# Mutations in a nanobody designed against a RelE/ParE family toxin

The target was a type II toxin-antitoxin system RelE/ParE family toxin from Acidobacteriota.

Target sequence: MRRLFLLTPEAKSDLEQILLDIAEDSPDTAERLRQEFYEGLQSLGRLPGIGHYHDELLSRKYRFWNFYSYVVAYVWEARPIQVISVVHGARDLAVFFNLRVGQDT

Starting nanobody, numbered sequentially along the chain: QVQLVESGGGLVQPGGSLRLSCAASGFTSNIKIMYWVRQAPGKGPEWLSHMRLENGRTKYTDSVKGRFTISRDNAKNTLYLQMNSLKPDDTAVYYCVALEVGLEITRYWGQGTQVTVSS

In silico complex, binder last:
């Protein structure tokens, strides 16, 4: 099956850290989450428009998709879609995305 | 390639002590956590203890807390399990496990070493 999404280096690092923190207590949970996340991203790549805008966070170049308590930001018109972040929704998202993308329009 | 070799198992009387070793080789920078796991006959695997390699943080399951100590010699790339106050219920095959965490999650298992606690 051809992969319908790409992770930026920063998004790869986000996911790796999330998986490491979970795996410390449960390797089985981390493996299950990774599998479910990749399956979810593949579905997202098939239908990129199912994510939503957050104009207060980033321009409409980006859409947002929720996976459990995580927020995934991606360039939704890219093919394959380009995932730029995976962040826990409890984080200060405005600060997070300002640092990740900056004030780039 | 990642290889893990356990040693130090054997027969010991209740109340005794053993020190298990896990000699590791072929680690990449993505090997993040090491575990000790045991499996007694007719039971599922029990995850006893782990160490997060970047900072040395450790955790233990309740059944061994206070009796078992995980440690590591970075220079020799060797993980240890010091087992004190051994009980017959500790009889099992003990495995060293290394967890590679990147975009893939991969577990590397040693062959195991038998520990038998018996009068």
């Amino acid at each position: 099956m051809r992969r319908l999404f790409l992770l930026t280096p920063e998004a790869k690092s986000d996911l790796e850290q999330i998986l490491l923190d979970i795996a410390e207590d449960s390797p089985d949970t981390a493996e299950r989450l990774r599998q479910e996340f990749y399956e979810g991203l593949q579905s997202l790549g098939r239908l990129p428009g199912i994510g939503h805008y957050h104009d207060e966070l980033l321009s409409r170049k980006y859409r947002f998709w929720n996976f459990y308590s995580y927020v995934v930001a991606y360039v939704w018109e890219a093919r394959p879609i380009q995932v730029i972040s995976v962040v826990h929704g409890a984080r200060d998202l405005a600060v997070f995305f300002n640092l990740r993308v900056g004030q780039d329009t | 390639q990642v290889q893990l070799v356990e040693s130090g198992g054997g027969l010991v009387q209740p109340g005794g002590s053993l020190r298990l070793s896990c000699a590791a080789s072929g680690f990449t920078s993505n090997i993040k956590i090491m575990y000790w796991v045991r499996q007694a006959p007719g039971k599922g695997p029990e995850w006893l203890s782990h160490m997060r390699l970047e900072n040395g943080r450790t955790k233990y399951t309740d059944s061994v807390k206070g009796r078992f100590t995980i440690s590591r010699d970075n220079a020799k790339n060797t993980l240890y399990l010091q087992m004190n106050s051994l009980k017959p219920d500790d009889t099992a095959v003990y495995y060293c496990v290394a967890l590679e965490v990147g975009l893939e999650i991969t577990r590397y298992w040693g062959q195991g070493t038998q520990v038998t606690v018996s009068s």

All structures were models, and effects on binding were predicted from them rather than measured.

## CDR1 and CDR3 against the target helices

The first mutant was Ile33Arg/Ile105Lys. In the binder, Ile33 had packed against target Leu20, Ala23 and Glu24, and Ile105 against target Leu19, Ala30 and Glu31. The calculation strongly disfavored the pair, so the starting sequence remained the working design. No reliable binding pose emerged, probably because charged groups had been placed against largely nonpolar helix surfaces.

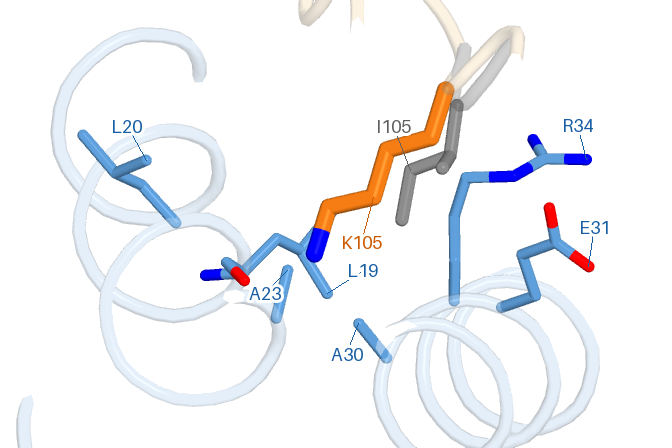
Ile105Lys laid onto the earlier pose near target Leu19, Ala30 and Glu31, with the old side chain gray, the new one orange and target residues blue. Dashes in these pictures mark polar contacts in a single prediction; a bond that most other predictions lack is treated as absent in the text.

Gly102Leu/Arg107His replaced a glycine that grazed target Glu16 and Leu19, and an arginine that rested on target Pro27 and formed a salt bridge with Asp28. This mutant was also heavily disfavored. It could not be placed with confidence, and either crowding by leucine or histidine's lack of a dependable positive charge may have contributed.

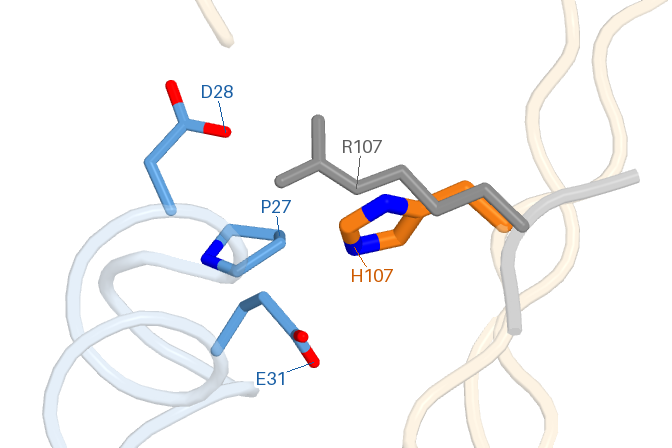
Arg107His beside target Pro27, Asp28 and Glu31.

Leu103Ile/Arg107Lys changed the same arginine along with Leu103, which had packed on target Lys12 and hydrogen-bonded through its backbone to target Arg34 and Tyr38. The calculation was essentially indifferent, and neither mutation was kept. Ile103 retained only the Arg34 bond, while Lys107 preserved the arginine's contacts. Gains elsewhere, including a salt bridge from binder Lys32 to target Glu16, may have offset the lost packing.

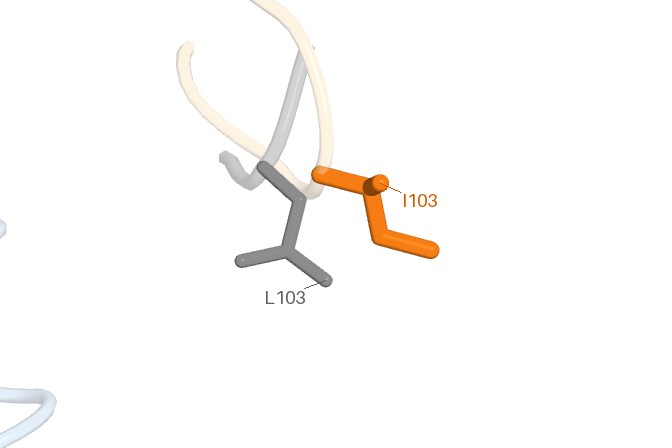
Leu103Ile, with the old binder laid onto the new pose.

Gly102Arg/Leu103Ile combined that isoleucine, at the site facing target Lys12, with a change to the glycine near target Glu16 and Leu19. It was disfavored. Ile103 packed on target Lys12 and Tyr38 and kept the Arg34 bond, but Arg102 made only glancing contact. Since isoleucine had been tolerated in the preceding pair, the long, unpaired arginine was the likelier burden.

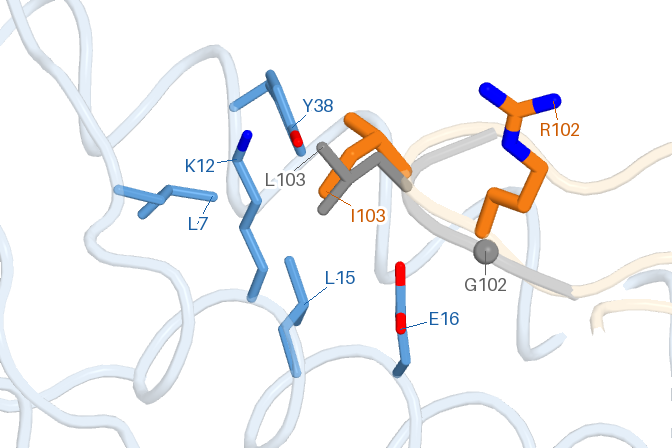
Gly102Arg/Leu103Ile near target Lys12, Glu16 and Tyr38.

## The acidic patch and neighboring loop contacts

In Arg52Glu/Arg107Phe, the partner of target Asp28 was replaced together with CDR2 Arg52, which had lain against target Leu20 and formed salt bridges with Asp21 and Glu24. The calculation disfavored this by a wide margin and gave no trustworthy pose. Glutamate would be expected to repel those carboxylates, and phenylalanine could not pair with Asp28.

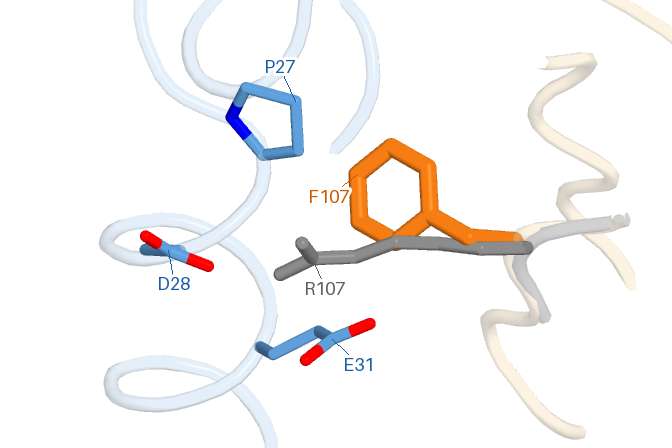
Arg107Phe laid onto the earlier pose beside target Pro27, Asp28 and Glu31.

Leu103Phe/Arg107Lys revisited the leucine on target Lys12 and the arginine on target Pro27 and Asp28. The result was neutral, and the working design stood. Phe103 kept just the backbone bond to target Arg34, and Lys107 just the salt bridge. The larger ring apparently found no steady packing to exploit.

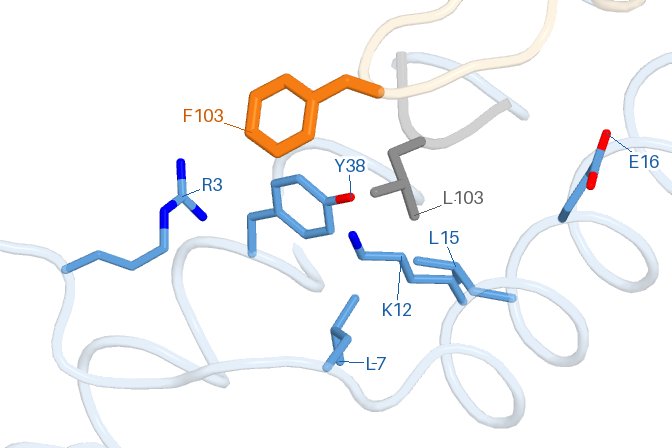
Leu103Phe among target Leu7, Lys12, Leu15 and Tyr38.

Arg57Lys shortened a CDR2 side chain that had formed a salt bridge with target Glu24. Neither favored nor disfavored, it was not retained. Lys57 had no persistent target contact, suggesting that this bridge was dispensable while binder Arg52 still engaged Glu24.

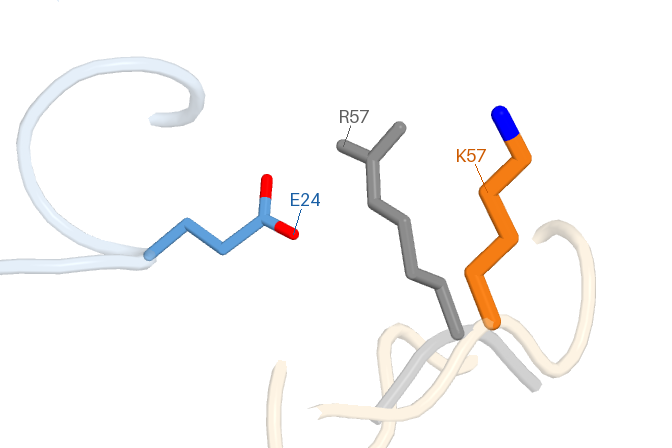
Arg57Lys beside target Glu24.

Arg52Tyr/Gly102Arg altered the arginine spanning target Asp21 and Glu24 and the glycine skirting target Glu16 and Leu19. It was strongly disfavored, with no convincing pose. Gly102Arg had appeared earlier in a less damaging pair, which pointed to an added cost from tyrosine's inability to form salt bridges.

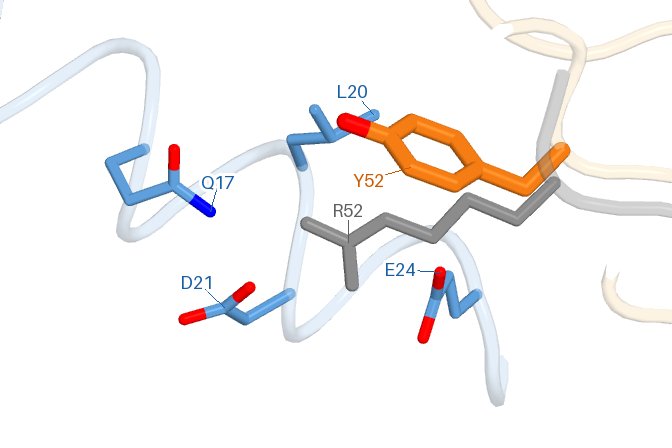
Arg52Tyr near target Leu20, Asp21 and Glu24.

Ile33Arg/Leu99Lys exchanged the isoleucine on target Leu20, Ala23 and Glu24 and a leucine on target Pro27. The calculation weighed heavily against it, and the binder's placement was uncertain. As in the first mutant, nearby acidic residues seemed unable to compensate for putting positive charges at packing sites, although neither mutation was tested alone.

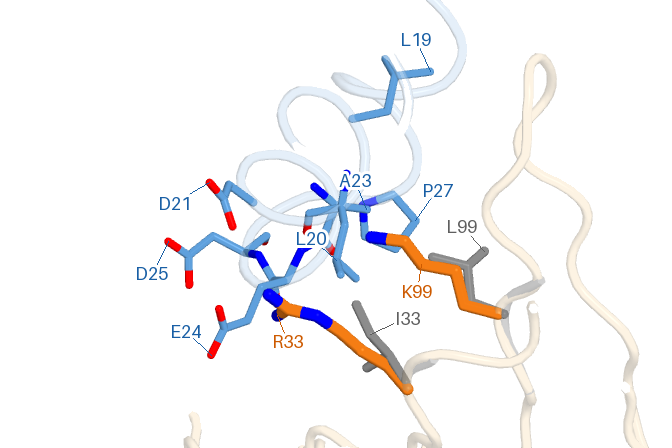
Ile33Arg/Leu99Lys laid onto the earlier pose near target Leu20, Ala23, Glu24 and Pro27.

Gly102Glu/Arg107Ser changed the glycine near target Glu16 and the arginine contacting target Pro27 and Asp28. This combination was disfavored. Glu102 only brushed the target, and Ser107 made no lasting contact. The missing salt bridge and an acid introduced near Glu16 were both plausible causes.

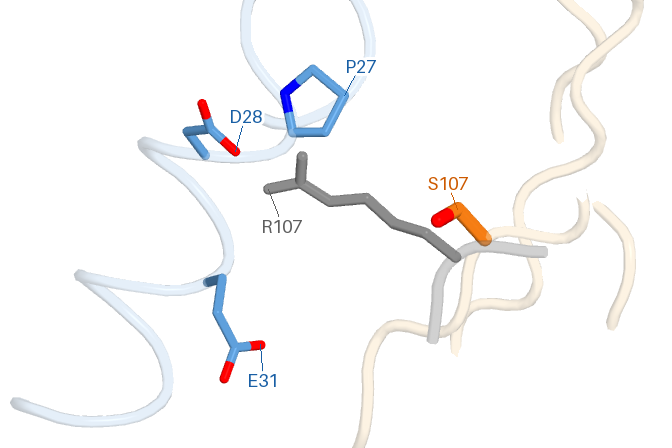
Arg107Ser beside target Pro27, Asp28 and Glu31.

Arg52Lys/Gly102Phe put lysine at the site bridging target Asp21 and Glu24, and a ring at the glycine beside target Leu19. It was sharply disfavored by the calculation, and no dependable pose was found. Lysine may have lacked arginine's ability to engage both carboxylates, or phenylalanine may have crowded the loop.

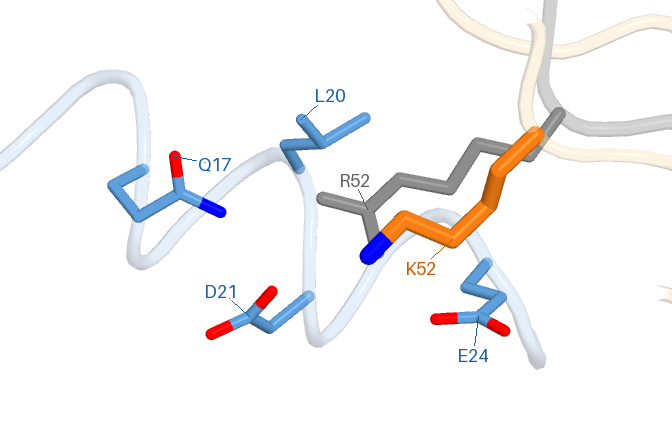
Arg52Lys near target Leu20, Asp21 and Glu24.

Arg107Lys was next made alone, at the contact with target Pro27 and Asp28. The calculation showed no real preference, so arginine stayed. Lysine reproduced both contacts amid small shifts elsewhere, suggesting that either long, positive side chain could serve here.

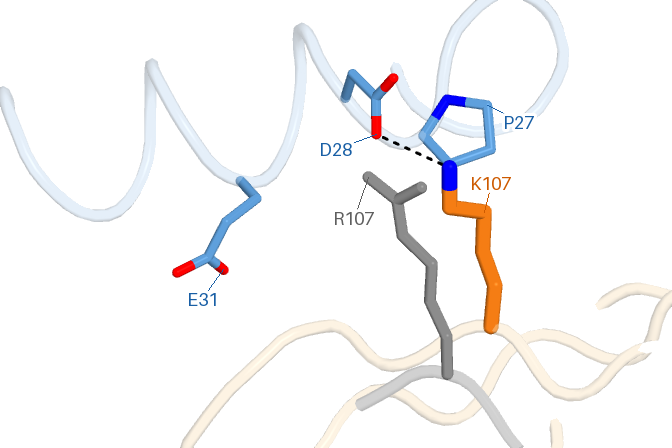
Arg107Lys beside target Pro27, Asp28 and Glu31.

## Nonpolar surfaces around target Leu15 and Leu20

Ile33Leu/Gly102Thr reshaped the side chain on target Leu20, Ala23 and Glu24 and replaced the glycine grazing target Glu16 and Leu19. The calculation favored it, and it became the working design. Both positions kept the same partners, while binder Leu103 gained packing on target Leu7 and Leu15, and binder Arg52 on target Glu24. The loops may have settled more snugly, but the effect could not be assigned to either mutation.

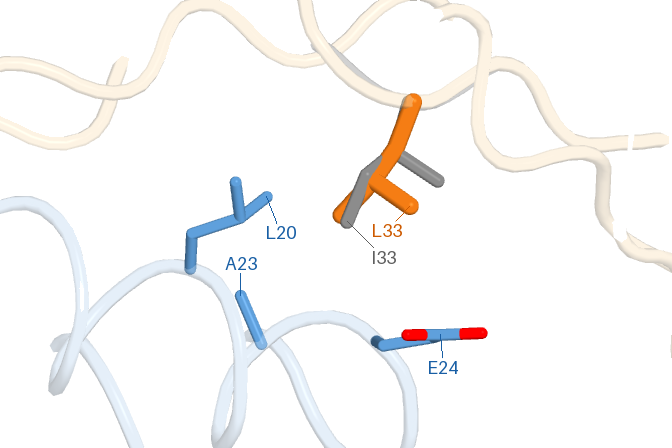
Ile33Leu against target Leu20, Ala23 and Glu24.

Leu103Val/Ile105Leu followed. In the working design, Leu103 touched target Leu7, Lys12, Leu15 and Glu16, with a backbone bond to Arg34, and Ile105 touched target Ala30 and Glu31. The pair was favored and carried forward. Val103 packed on target Lys12 and Leu15, with a backbone bond to Tyr38, while Leu105 added target Leu19 to its partners. Binder Arg107 gained a hydrogen bond to the target Pro27 backbone, although binder Leu99 and Val101 lost their contacts with Pro27 and Leu19, respectively. A better fit of CDR3 seemed a likelier explanation than more extensive contact.

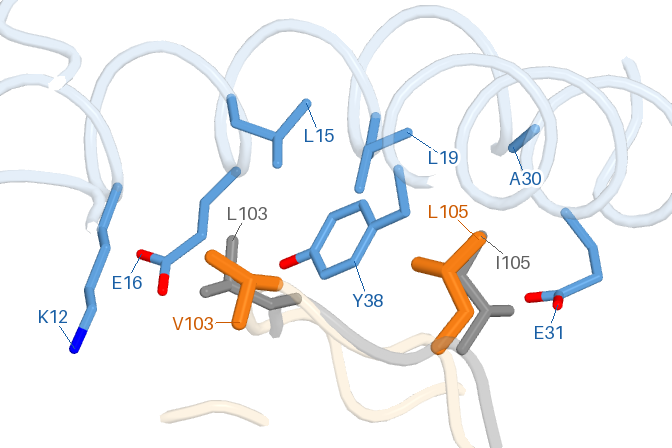
Leu103Val/Ile105Leu among target Lys12, Leu15, Leu19, Ala30, Glu31 and Tyr38.

Leu33Pro/Thr102Asp replaced the leucine on target Leu20, Ala23 and Glu24 and the threonine lightly touching target Glu16 and Leu19. It was strongly disfavored. Pro33 reached only Leu20, Asp102 remained peripheral, and binder Arg107 lost its bond to the target backbone. Proline may have distorted CDR1 as well as reducing packing, and aspartate may have been repelled by Glu16.

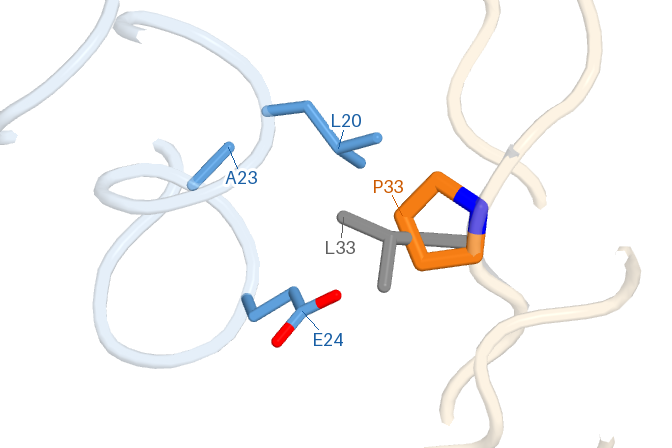
Leu33Pro near target Leu20, Ala23 and Glu24.

## CDR1 and CDR2 around target Glu24

Leu33Tyr/Arg57Val changed the same packing leucine and an arginine paired with target Glu24. The calculation disfavored this mutant. Tyr33 kept the leucine's partners and hydrogen-bonded to the target Leu20 backbone, but Val57 made no stable contact, and binder Arg52 lost its bridge to target Asp21 and its packing on Glu24. Because losing the Arg57 bridge had been tolerated earlier, disturbance of Arg52 by the bulky ring was a possible cause.

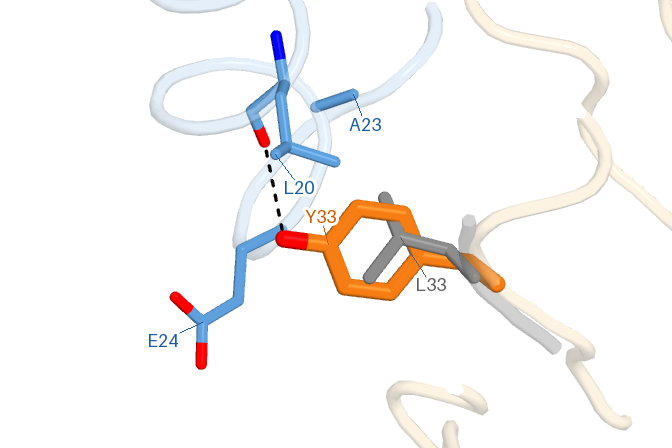
Leu33Tyr against target Leu20, Ala23 and Glu24.

His50Met replaced a CDR2 histidine that had packed on target Glu24 and hydrogen-bonded to both its backbone and its side chain. The mutation was favored by the calculation and retained. Met50 kept the packing without the hydrogen bonds. Binder Lys59 gained a salt bridge to Glu24, while binder Arg52 no longer packed on it. Flexible methionine may have fitted this site more easily, leaving the carboxylate free for a charged partner.

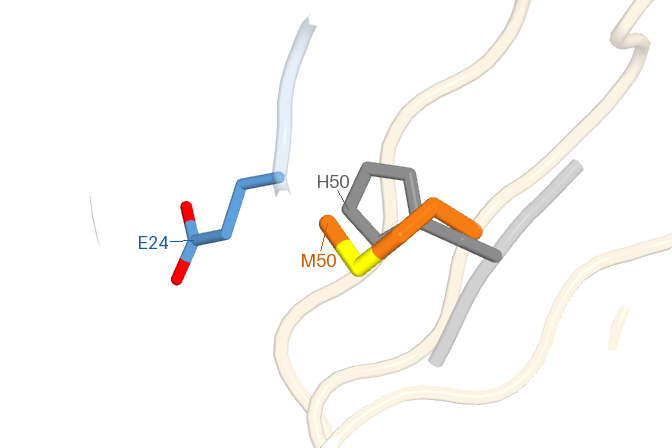
His50Met beside target Glu24.

## The interface as a whole

The best design carried Ile33Leu/His50Met/Gly102Thr/Leu103Val/Ile105Leu. The calculation strongly favored it over the start, and its interface was predicted with confidence.

Final sequence: QVQLVESGGGLVQPGGSLRLSCAASGFTSNIKLMYWVRQAPGKGPEWLSMMRLENGRTKYTDSVKGRFTISRDNAKNTLYLQMNSLKPDDTAVYYCVALEVTVELTRYWGQGTQVTVSS

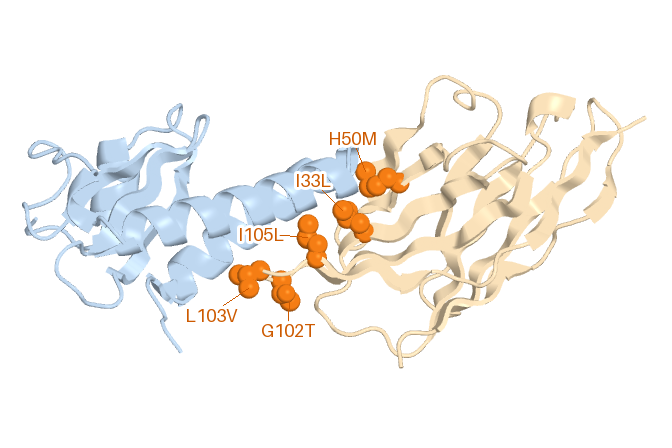
The final complex, with the target pale blue, the binder pale orange and side chains that differ from the start as orange spheres.

The predictions favored a binder that laid aliphatic side chains on the target helices: Leu33 on target Leu20 and Ala23, Met50 against Glu24, Val103 on Lys12 and Leu15, and Leu105 on Leu19 and Ala30. Binder Tyr35 and Trp47, never varied, covered target Pro27. Positive residues met the target's acids, with Arg52 bridging Asp21 and Glu24, Lys59 bridging Glu24 and Asp25, and arginine or lysine at 107 pairing with Asp28. The bridge from binder Arg57 appeared less important, and small, neutral threonine was accommodated at 102.

Although the evidence came from paired mutations, the predictions argued against positive charge at binder packing positions 33, 99 and 105, proline or tyrosine at 33, bulky or charged residues at 102, replacement of Arg52, and loss of the positive charge at 107.